The target is a two-component system response regulator from Nitrospirales, or possibly one domain of it.

Target sequence: MNSNAENASESPSSGDSSDLPPPRILVVEDDAAAANVLSITLPKLGYVVAGTVSTGEAAIEHMKRERPDLAMMDIRLEGRMDGIKTAQIAQDQFDVPVVYMTAYTGTLAFQCVLGTDPRTQLSKPFTKRDIKAAIDLALSQAKLNNSNPPLAL

Starting minibinder: SSEENETPEERRAREERELNPHLEMFAEYLREQLRENPGGISPEFRRRVEAGKRALRRDVLEQDVSERTRRLAREANRLLERLLRNQ

Backbone model:
Amino acid sequence: MNSNAENASESPSSGDSSDLPPPRILVVEDDAAAANVLSITLPKLGYVVAGTVSTGEAAIEHMKRERPDLAMMDIRLEGRMDGIKTAQIAQDQFDVPVVYMTAYTGTLAFQCVLGTDPRTQLSKPFTKRDIKAAIDLALSQAKLNNSNPPLAL
Amino acid sequence: SSEENETPEERRAREERELNPHLEMFAEYLREQLRENPGGISPEFRRRVEAGKRALRRDVLEQDVSERTRRLAREANRLLERLLRNQ
């Protein structure tokens, strides 16, 4: 699909789209093996790993220093701040969209109550295709919700 | 890879390690929702709560889980029922 006919008539600004910096992803995961796999996988999918942290407190400290474009968030985290609370802070205080990671055949009860888009959730184990689909959709949804208004220029 | 060789005990331990903190967070969230909605919940939120209650029963309460896991799920279920009763 041609993304914009206007761009075709004016030596398209497709360079603008291809010139955008790759999304920076913060990984919040207390399982070291899982975090390592993501750190290897995300660059291969075209993302930059902004960091990996294992607690909600560390995730918030990272966001204070440098806001990522998205956080991959294990629902269950050690420490005083759990993954749901950390995600709420990320979204409310830092405007960072979240992709939840969950380990199980467990229960969808919480997700049903939250009303979260299941396509932006990752059930362990997840594939490269799953990761890319969830992240791209979450980033796209964040832009649609006006967090990134179009350039006035 | 030997994923196929996970014993029921290993699966239960993994589920309890991951699921129990999830259920604790769920209950805390539900308590907050009760505080924020003392006069009742919207029809849309009610549908989501009902769906959550069905999922909790199917996925946890009807399964062979540890006593700690069952206790956490029962608490979450009681909170869901309170949300549905608040008018």

Structures and binding changes alike come from a computational model that judges predicted interfaces; nothing is measured.

## Mutant 1

Compare p.Phe26Glu with the starting binder: which binds more tightly?

Prediction: The starting binder, by far, so it remains the running best. Phe26, on binder helix 1, rests against target Ala109, Phe110 and Val113. With glutamate, no reliable complex emerges, probably because burying a charge in this nonpolar patch is costly.

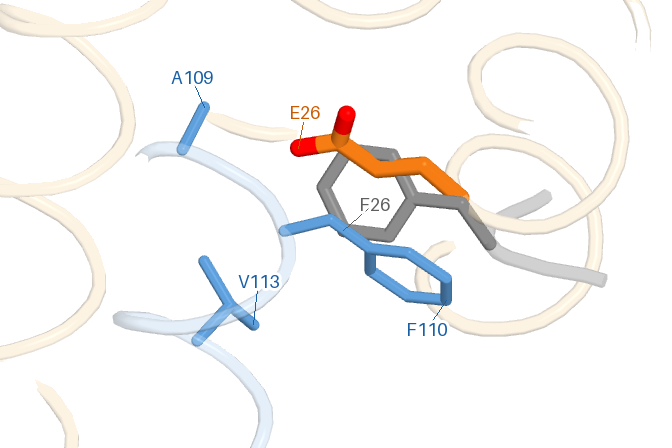
The p.Phe26Glu swap, old side chain gray and new orange, with target Ala109, Phe110 and Val113 in blue. Here and below, any dashes link polar atoms that lie close in one sampled model; the text goes by what most predictions agree on, which may be fewer bonds.

## Mutant 2

Do p.Pro21Ala and p.Phe26Met together leave binding intact?

Prediction: Yes, and they improve it; both carry forward. Ala21 lies against target Arg76, which proline only grazed, and may suit helix 1 better. Met26 still meets target Ala109 and Phe110, while binder Tyr29 takes over the contact with target Val113. Neither swap can be credited alone.

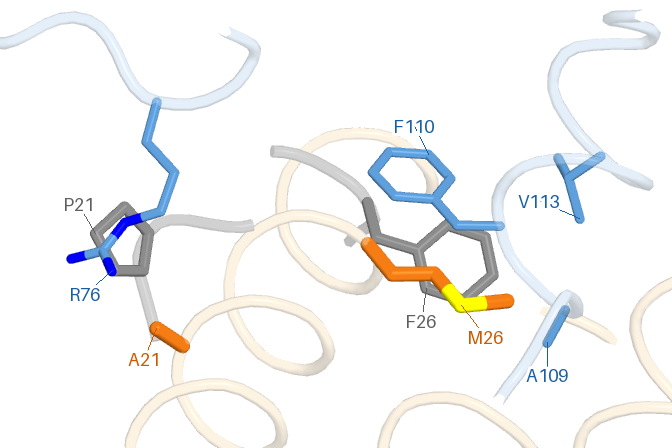
The p.Pro21Ala and p.Phe26Met swaps with target Arg76, Ala109, Phe110 and Val113.

## Mutant 3

How would you rate p.Met25His for binding?

Prediction: Harmful, most likely; it is set aside. Histidine keeps methionine's contacts with target Ile75 and Arg76 but trades Ile84 for Tyr104 and Phe110. Its polar ring gains no hydrogen bond to the target, which may make burial unfavorable.

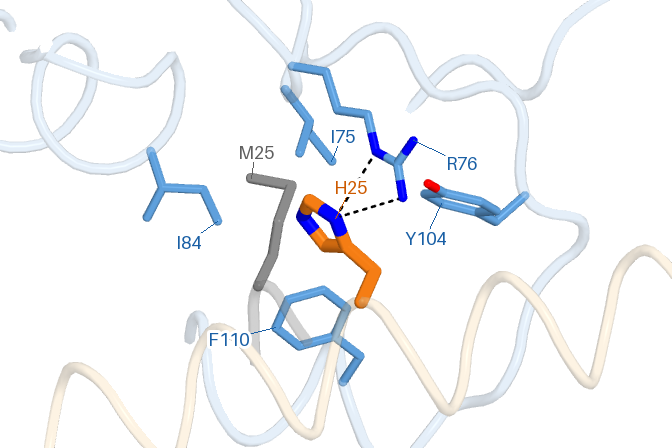
The p.Met25His swap with target Ile75, Arg76, Ile84, Tyr104 and Phe110.

## Mutant 4

Is p.Ala21Gln with p.Asp59Asn affinity-enhancing, affinity-reducing or neutral?

Prediction: Strongly affinity-reducing; neither is kept. Asp59, on binder helix 2, hydrogen-bonds to target Thr107 and the Leu108 backbone. Asparagine, similar in shape but uncharged, loses both bonds. Gln21 also loosens the contact with target Arg76, so either swap may contribute.

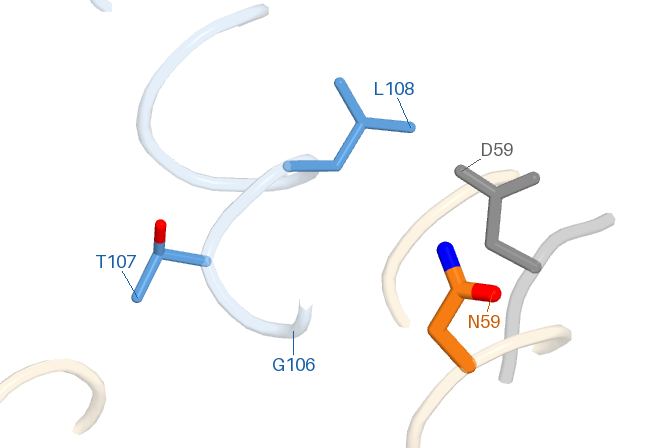
The p.Asp59Asn swap with target Gly106, Thr107 and Leu108.

## Mutant 5

Can you tell whether p.Asp59His improves or worsens binding?

Prediction: It worsens it greatly; Asp59 stays. The same hydrogen bonds vanish, and binder Val60 leaves target Thr107. This single swap suggests that a small, charged acceptor suits the spot where the target's loop enters a helix.

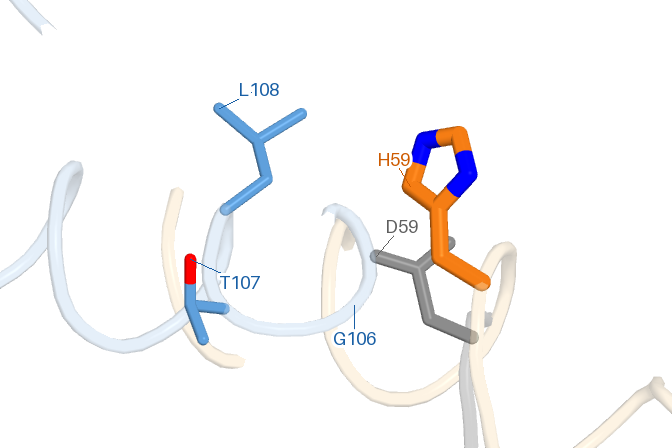
The p.Asp59His swap with target Gly106, Thr107 and Leu108.

## Mutant 6

Which binds more tightly, the running best or the mutant with p.Ala21Ser and p.Arg48Val?

Prediction: The running best, by a wide margin. Arg48, on binder helix 2, hydrogen-bonds to the backbone of target Val113 and Leu114, which a valine side chain cannot do. That may be why the mutant finds no dependable placement, though Ser21 could also disturb the contact with target Arg76.

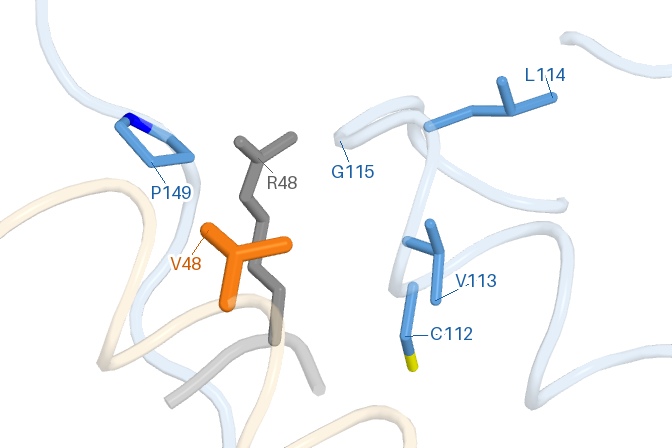
The p.Arg48Val swap with target Val113, Leu114 and Gly115.

## Mutant 7

Does binding survive p.Tyr29Trp with p.Asp59Thr intact?

Prediction: No, it is badly impaired; both are dropped. Trp29 retains target Phe110, Val113 and Leu114 but loses Ile84. Thr59 bonds to the backbone of target Thr105 in place of Thr107 and Leu108, and the new bond apparently fails to cover the combined losses.

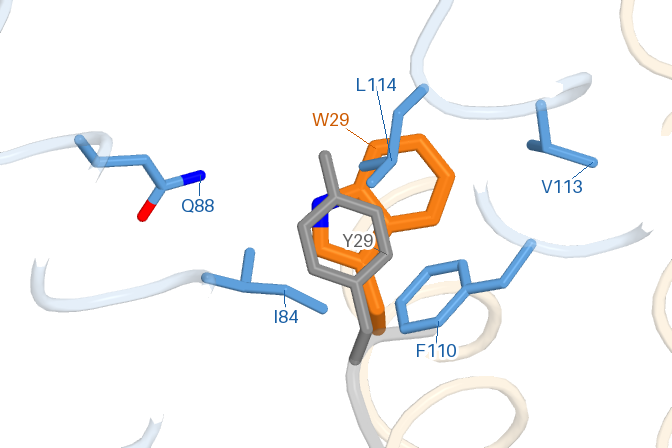
The p.Tyr29Trp swap with target Ile84, Phe110, Val113 and Leu114.

## Mutant 8

How does p.Glu18Ile with p.Leu80Met rate for binding?

Prediction: Harmful, most likely; neither is kept. Ile18 still meets target Ala103 but cannot form glutamate's salt bridge with target Arg76. That seems the likelier cause, since position 80, on binder helix 3, only skims target Val113 before and after.

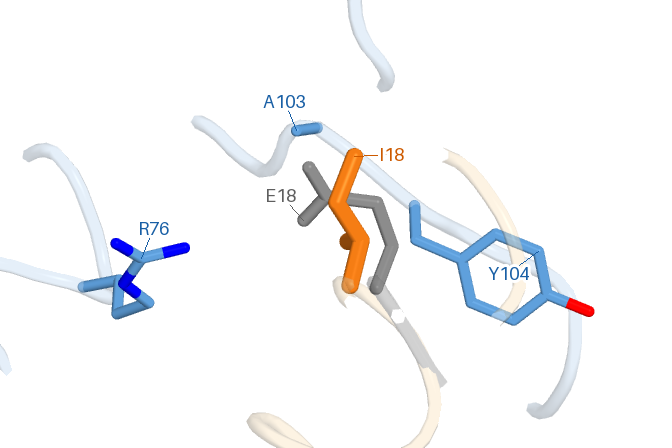
The p.Glu18Ile swap with target Arg76, Ala103 and Tyr104.

## Mutant 9

Would you classify p.Met25Ala with p.Leu30Met as affinity-enhancing, affinity-reducing or neutral?

Prediction: Affinity-reducing; the running best stands. Ala25 gives up target Ile75, Arg76 and Ile84 and touches only Met81, probably leaving the patch underfilled. Binder position 30 also loses its faint contact with target Val113.

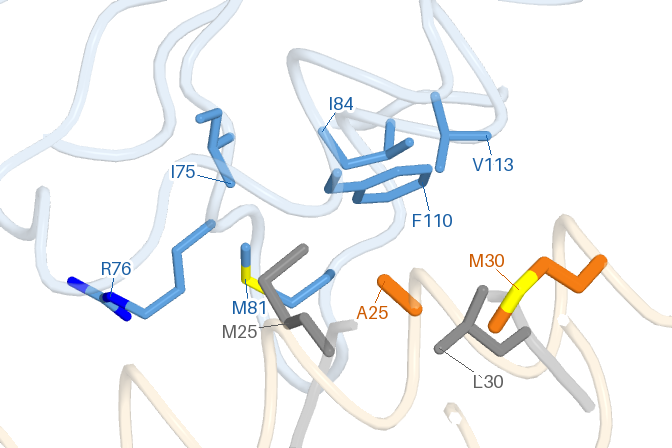
The p.Met25Ala and p.Leu30Met swaps with target Ile75, Arg76, Met81, Ile84 and Val113.

## Mutant 10

Do p.Glu18Gln and p.Ala55Glu together improve or worsen binding?

Prediction: They worsen it and are dropped. Neutral Gln18 loses the salt bridge with target Arg76. Glu55 puts a charge beside nonpolar target Ala109, and binder Asp59 loses its bond to the target's Leu108 backbone. Any of these could matter.

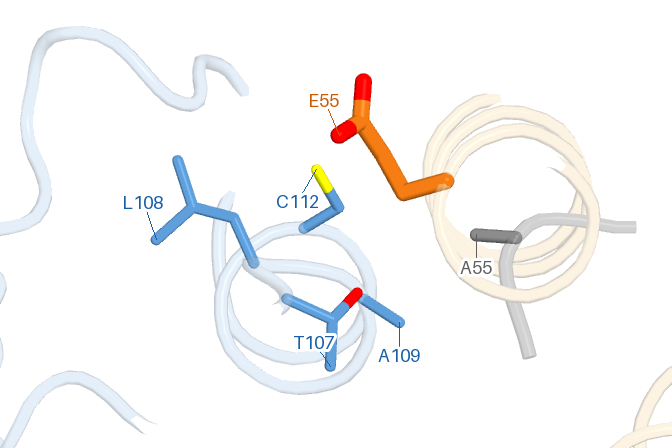
The p.Ala55Glu swap with target Thr107, Leu108, Ala109 and Cys112.

## Mutant 11

Compare p.Tyr29Asn plus p.Asp59Thr with the running best: which binds more tightly?

Prediction: The running best, by far. The mutant cannot be placed with any certainty. Asparagine is probably too small and polar to cover target Ile84, Phe110, Val113 and Leu114 as tyrosine does, and the binder's Asp59 carboxylate disappears too.

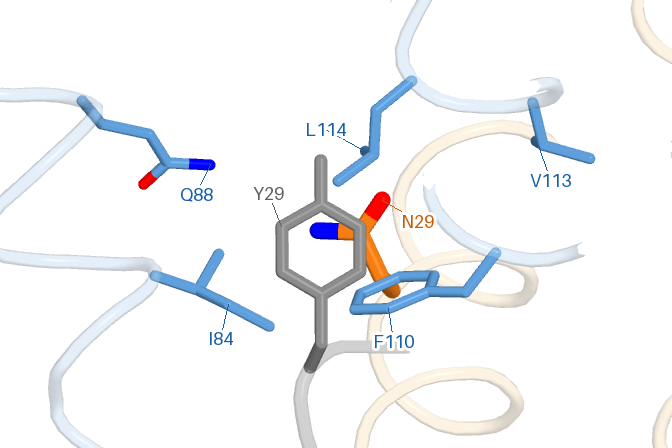
The p.Tyr29Asn swap with target Ile84, Phe110, Val113 and Leu114.

## Mutant 12

Does p.Met26Ile leave binding intact?

Prediction: No, it impairs it severely; Met26 stays. No trustworthy complex forms, although isoleucine is hydrophobic. Since phenylalanine and methionine both fit against target Ala109 and Phe110, the trouble may be isoleucine's branching close to the backbone.

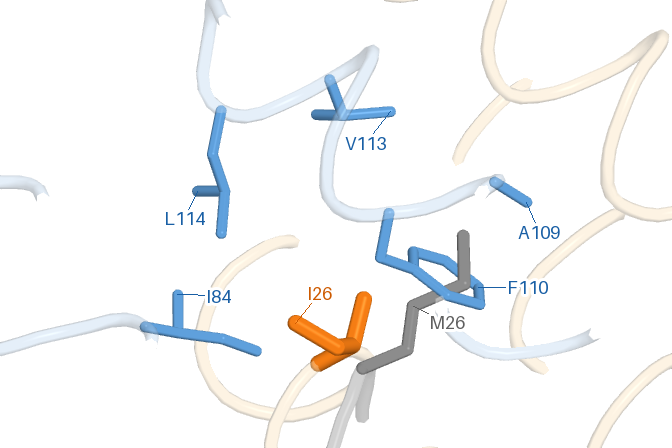
The p.Met26Ile swap with target Ala109, Phe110 and Val113.

## Mutant 13

How would you rate p.Gly52Leu with p.Leu56Gln for binding?

Prediction: Very harmful, most likely; neither is kept. The binder's placement becomes uncertain. Gly52 sits just off target Ala109, Cys112 and Val113, where leucine may find no room, while Gln56 replaces a nonpolar partner of target Ala109 with a polar one.

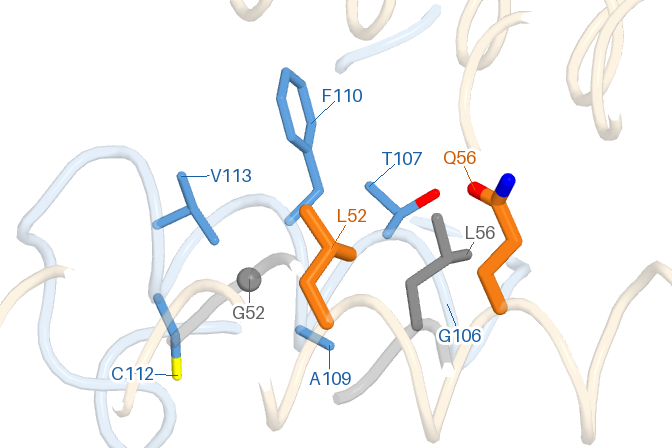
The p.Gly52Leu and p.Leu56Gln swaps with target Ala109, Cys112 and Val113.

## Mutant 14

Is p.His22Glu with p.Glu32Asp affinity-enhancing, affinity-reducing or neutral?

Prediction: Affinity-enhancing; this becomes the running best. Glu22 keeps histidine's contacts with target Thr105 and Phe110 and adds a hydrogen bond to Thr105. The shorter Asp32 preserves the salt bridge with target Lys85. The new bond is a plausible cause, but the swaps are not tested separately.

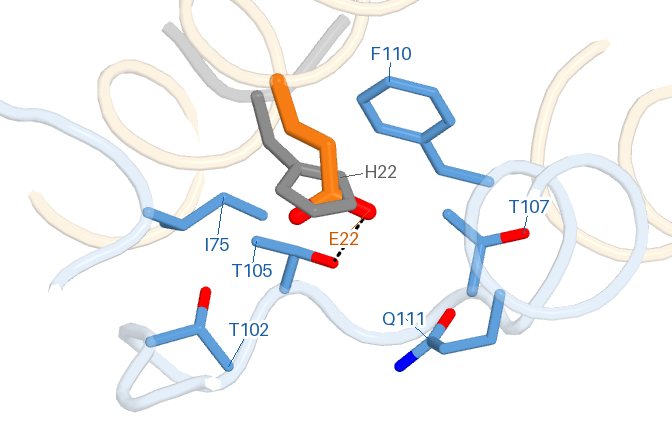
The p.His22Glu swap with target Thr105, Thr107 and Phe110.

## Mutant 15

Can you tell whether p.Tyr29Phe with p.Ala51Leu improves or worsens binding?

Prediction: The pair worsens it and is dropped. Phe29 keeps tyrosine's partners and Leu51 still meets target Cys112, so their own contacts do not explain this. Binder Arg48 stops nestling against target Val113 and Leu114, perhaps crowded by the larger Leu51.

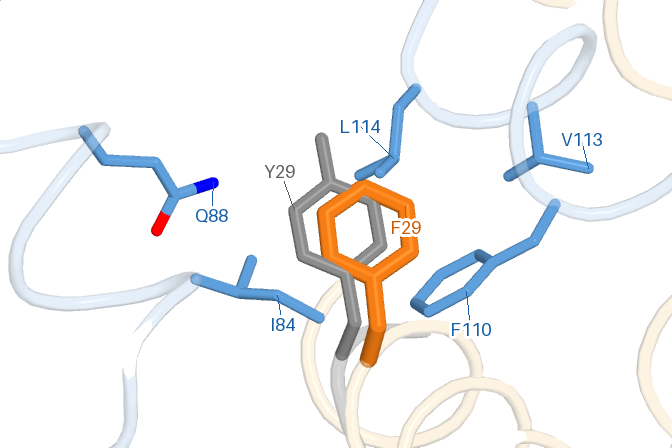
The p.Tyr29Phe swap with target Ile84, Phe110, Val113 and Leu114.

## Mutant 16

Which binds more tightly, the p.Asp59Trp mutant or the running best?

Prediction: The running best does. Tryptophan leans on target Gly106 but forfeits the hydrogen bonds to Thr107 and Leu108, and binder Glu22 shifts partners. Added bulk seems a poor substitute for aspartate's polar fit.

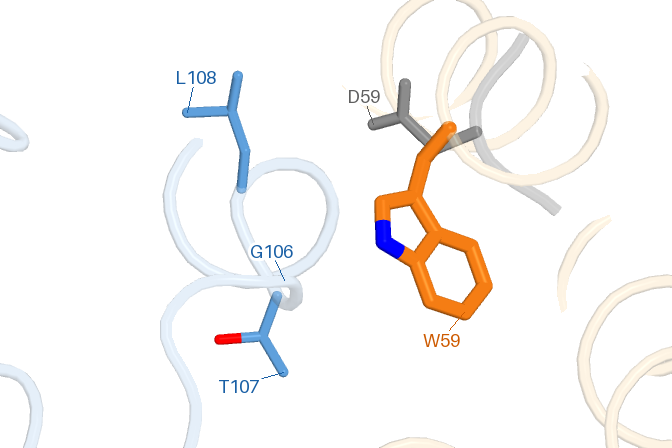
The p.Asp59Trp swap with target Gly106, Thr107 and Leu108.

## Mutant 17

Does p.Met25His, made on the current running best, leave binding intact?

Prediction: Yes, and it improves it; the swap carries forward. His25 lies against target Ile75, Ile84, Tyr104 and Phe110 and hydrogen-bonds to Asp82 and Tyr104. The same swap loses in mutant 3, where it lacks those bonds. The binders differ only at positions 22 and 32, so Glu22, Asp32 or both apparently let the ring settle where its nitrogens have partners.

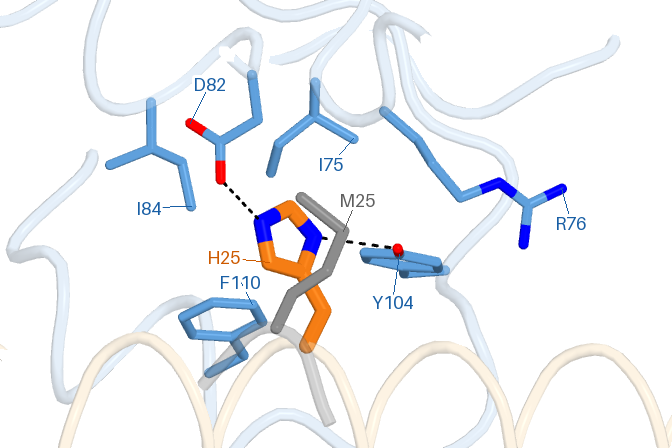
The p.Met25His swap with target Ile75, Asp82, Ile84, Tyr104 and Phe110.

## Mutant 18

How does p.Gln33Arg with p.Leu56Glu rate for binding?

Prediction: Very harmful, most likely; neither is kept. Glutamine had no steady target partner, but Arg33 brings a positive charge near target Lys85. Glu56 abandons leucine's contact with target Ala109, and the binder shifts on the target. Repulsion and lost hydrophobic contact may both contribute.

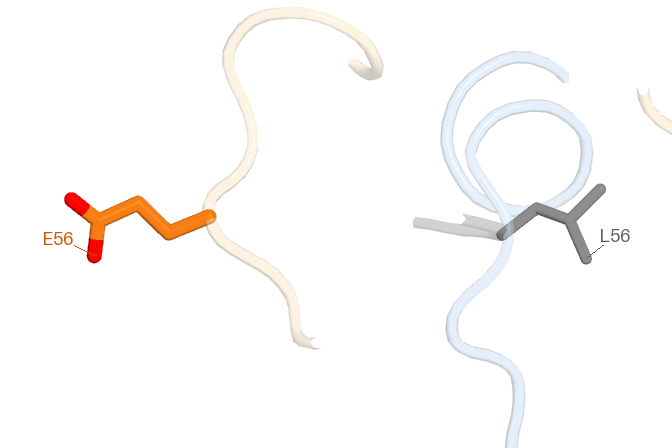
The p.Leu56Glu swap, with the old binder laid onto the new pose and no target residue near enough to draw.

## Mutant 19

Would you classify p.Arg48Tyr with p.Gly52Glu as affinity-enhancing, affinity-reducing or neutral?

Prediction: Strongly affinity-reducing; both are dropped. No convincing arrangement emerges. Tyrosine probably cannot reproduce arginine's bonds to the backbone of target Val113 and Leu114, and Glu52 would push bulk and charge toward target Ala109, Cys112 and Val113.

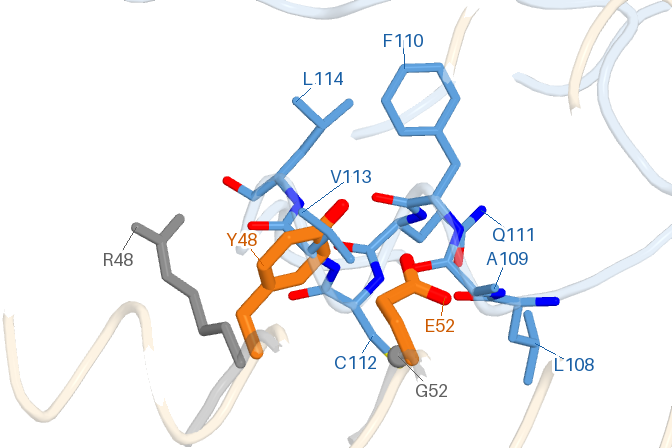
The p.Arg48Tyr and p.Gly52Glu mutant laid onto the earlier pose, with target Ala109, Cys112, Val113 and Leu114.

## What the predictions favor

The overall best is mutant 17, carrying p.Pro21Ala, p.His22Glu, p.Met25His, p.Phe26Met and p.Glu32Asp. Its interface is modelled with confidence, and it is predicted to bind far better than the start.

Final sequence: SSEENETPEERRAREERELNAELEHMAEYLRDQLRENPGGISPEFRRRVEAGKRALRRDVLEQDVSERTRRLAREANRLLERLLRNQ

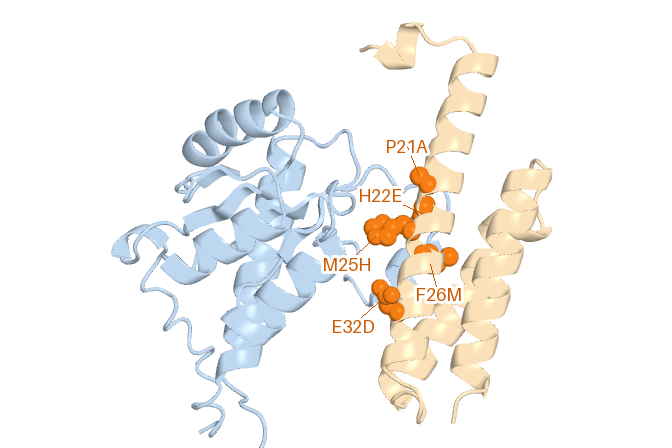
The final complex, target pale blue and binder pale orange, with side chains that differ from the start as orange spheres.

The predictions favor nonpolar cover over the target helix from Ala109 to Leu114, supplied by binder Met26 and Tyr29 on helix 1 and Phe45, Ala51, Ala55 and Leu56 on helix 2, with glycine leaving room at 52.

Around that core they favor well-matched polar groups: binder Asp59 for target Thr107 and the Leu108 backbone, binder Arg48 for the backbone of target Val113 and Leu114, and an acid at binder position 32 for target Lys85. Binder Glu22 engages the target loop around Gly106. Binder His25 bonds to target Asp82 and Tyr104, but is favored only in the design that already has Glu22 and Asp32.

On the binder, they disfavor replacing Asp59 and placing glutamate or isoleucine at 26. Paired swaps also argue, less decisively, against replacing Glu18, Tyr29 or Arg48, shrinking 25, enlarging 51 or 52, making 55 or 56 polar, and setting a positive charge beside target Lys85.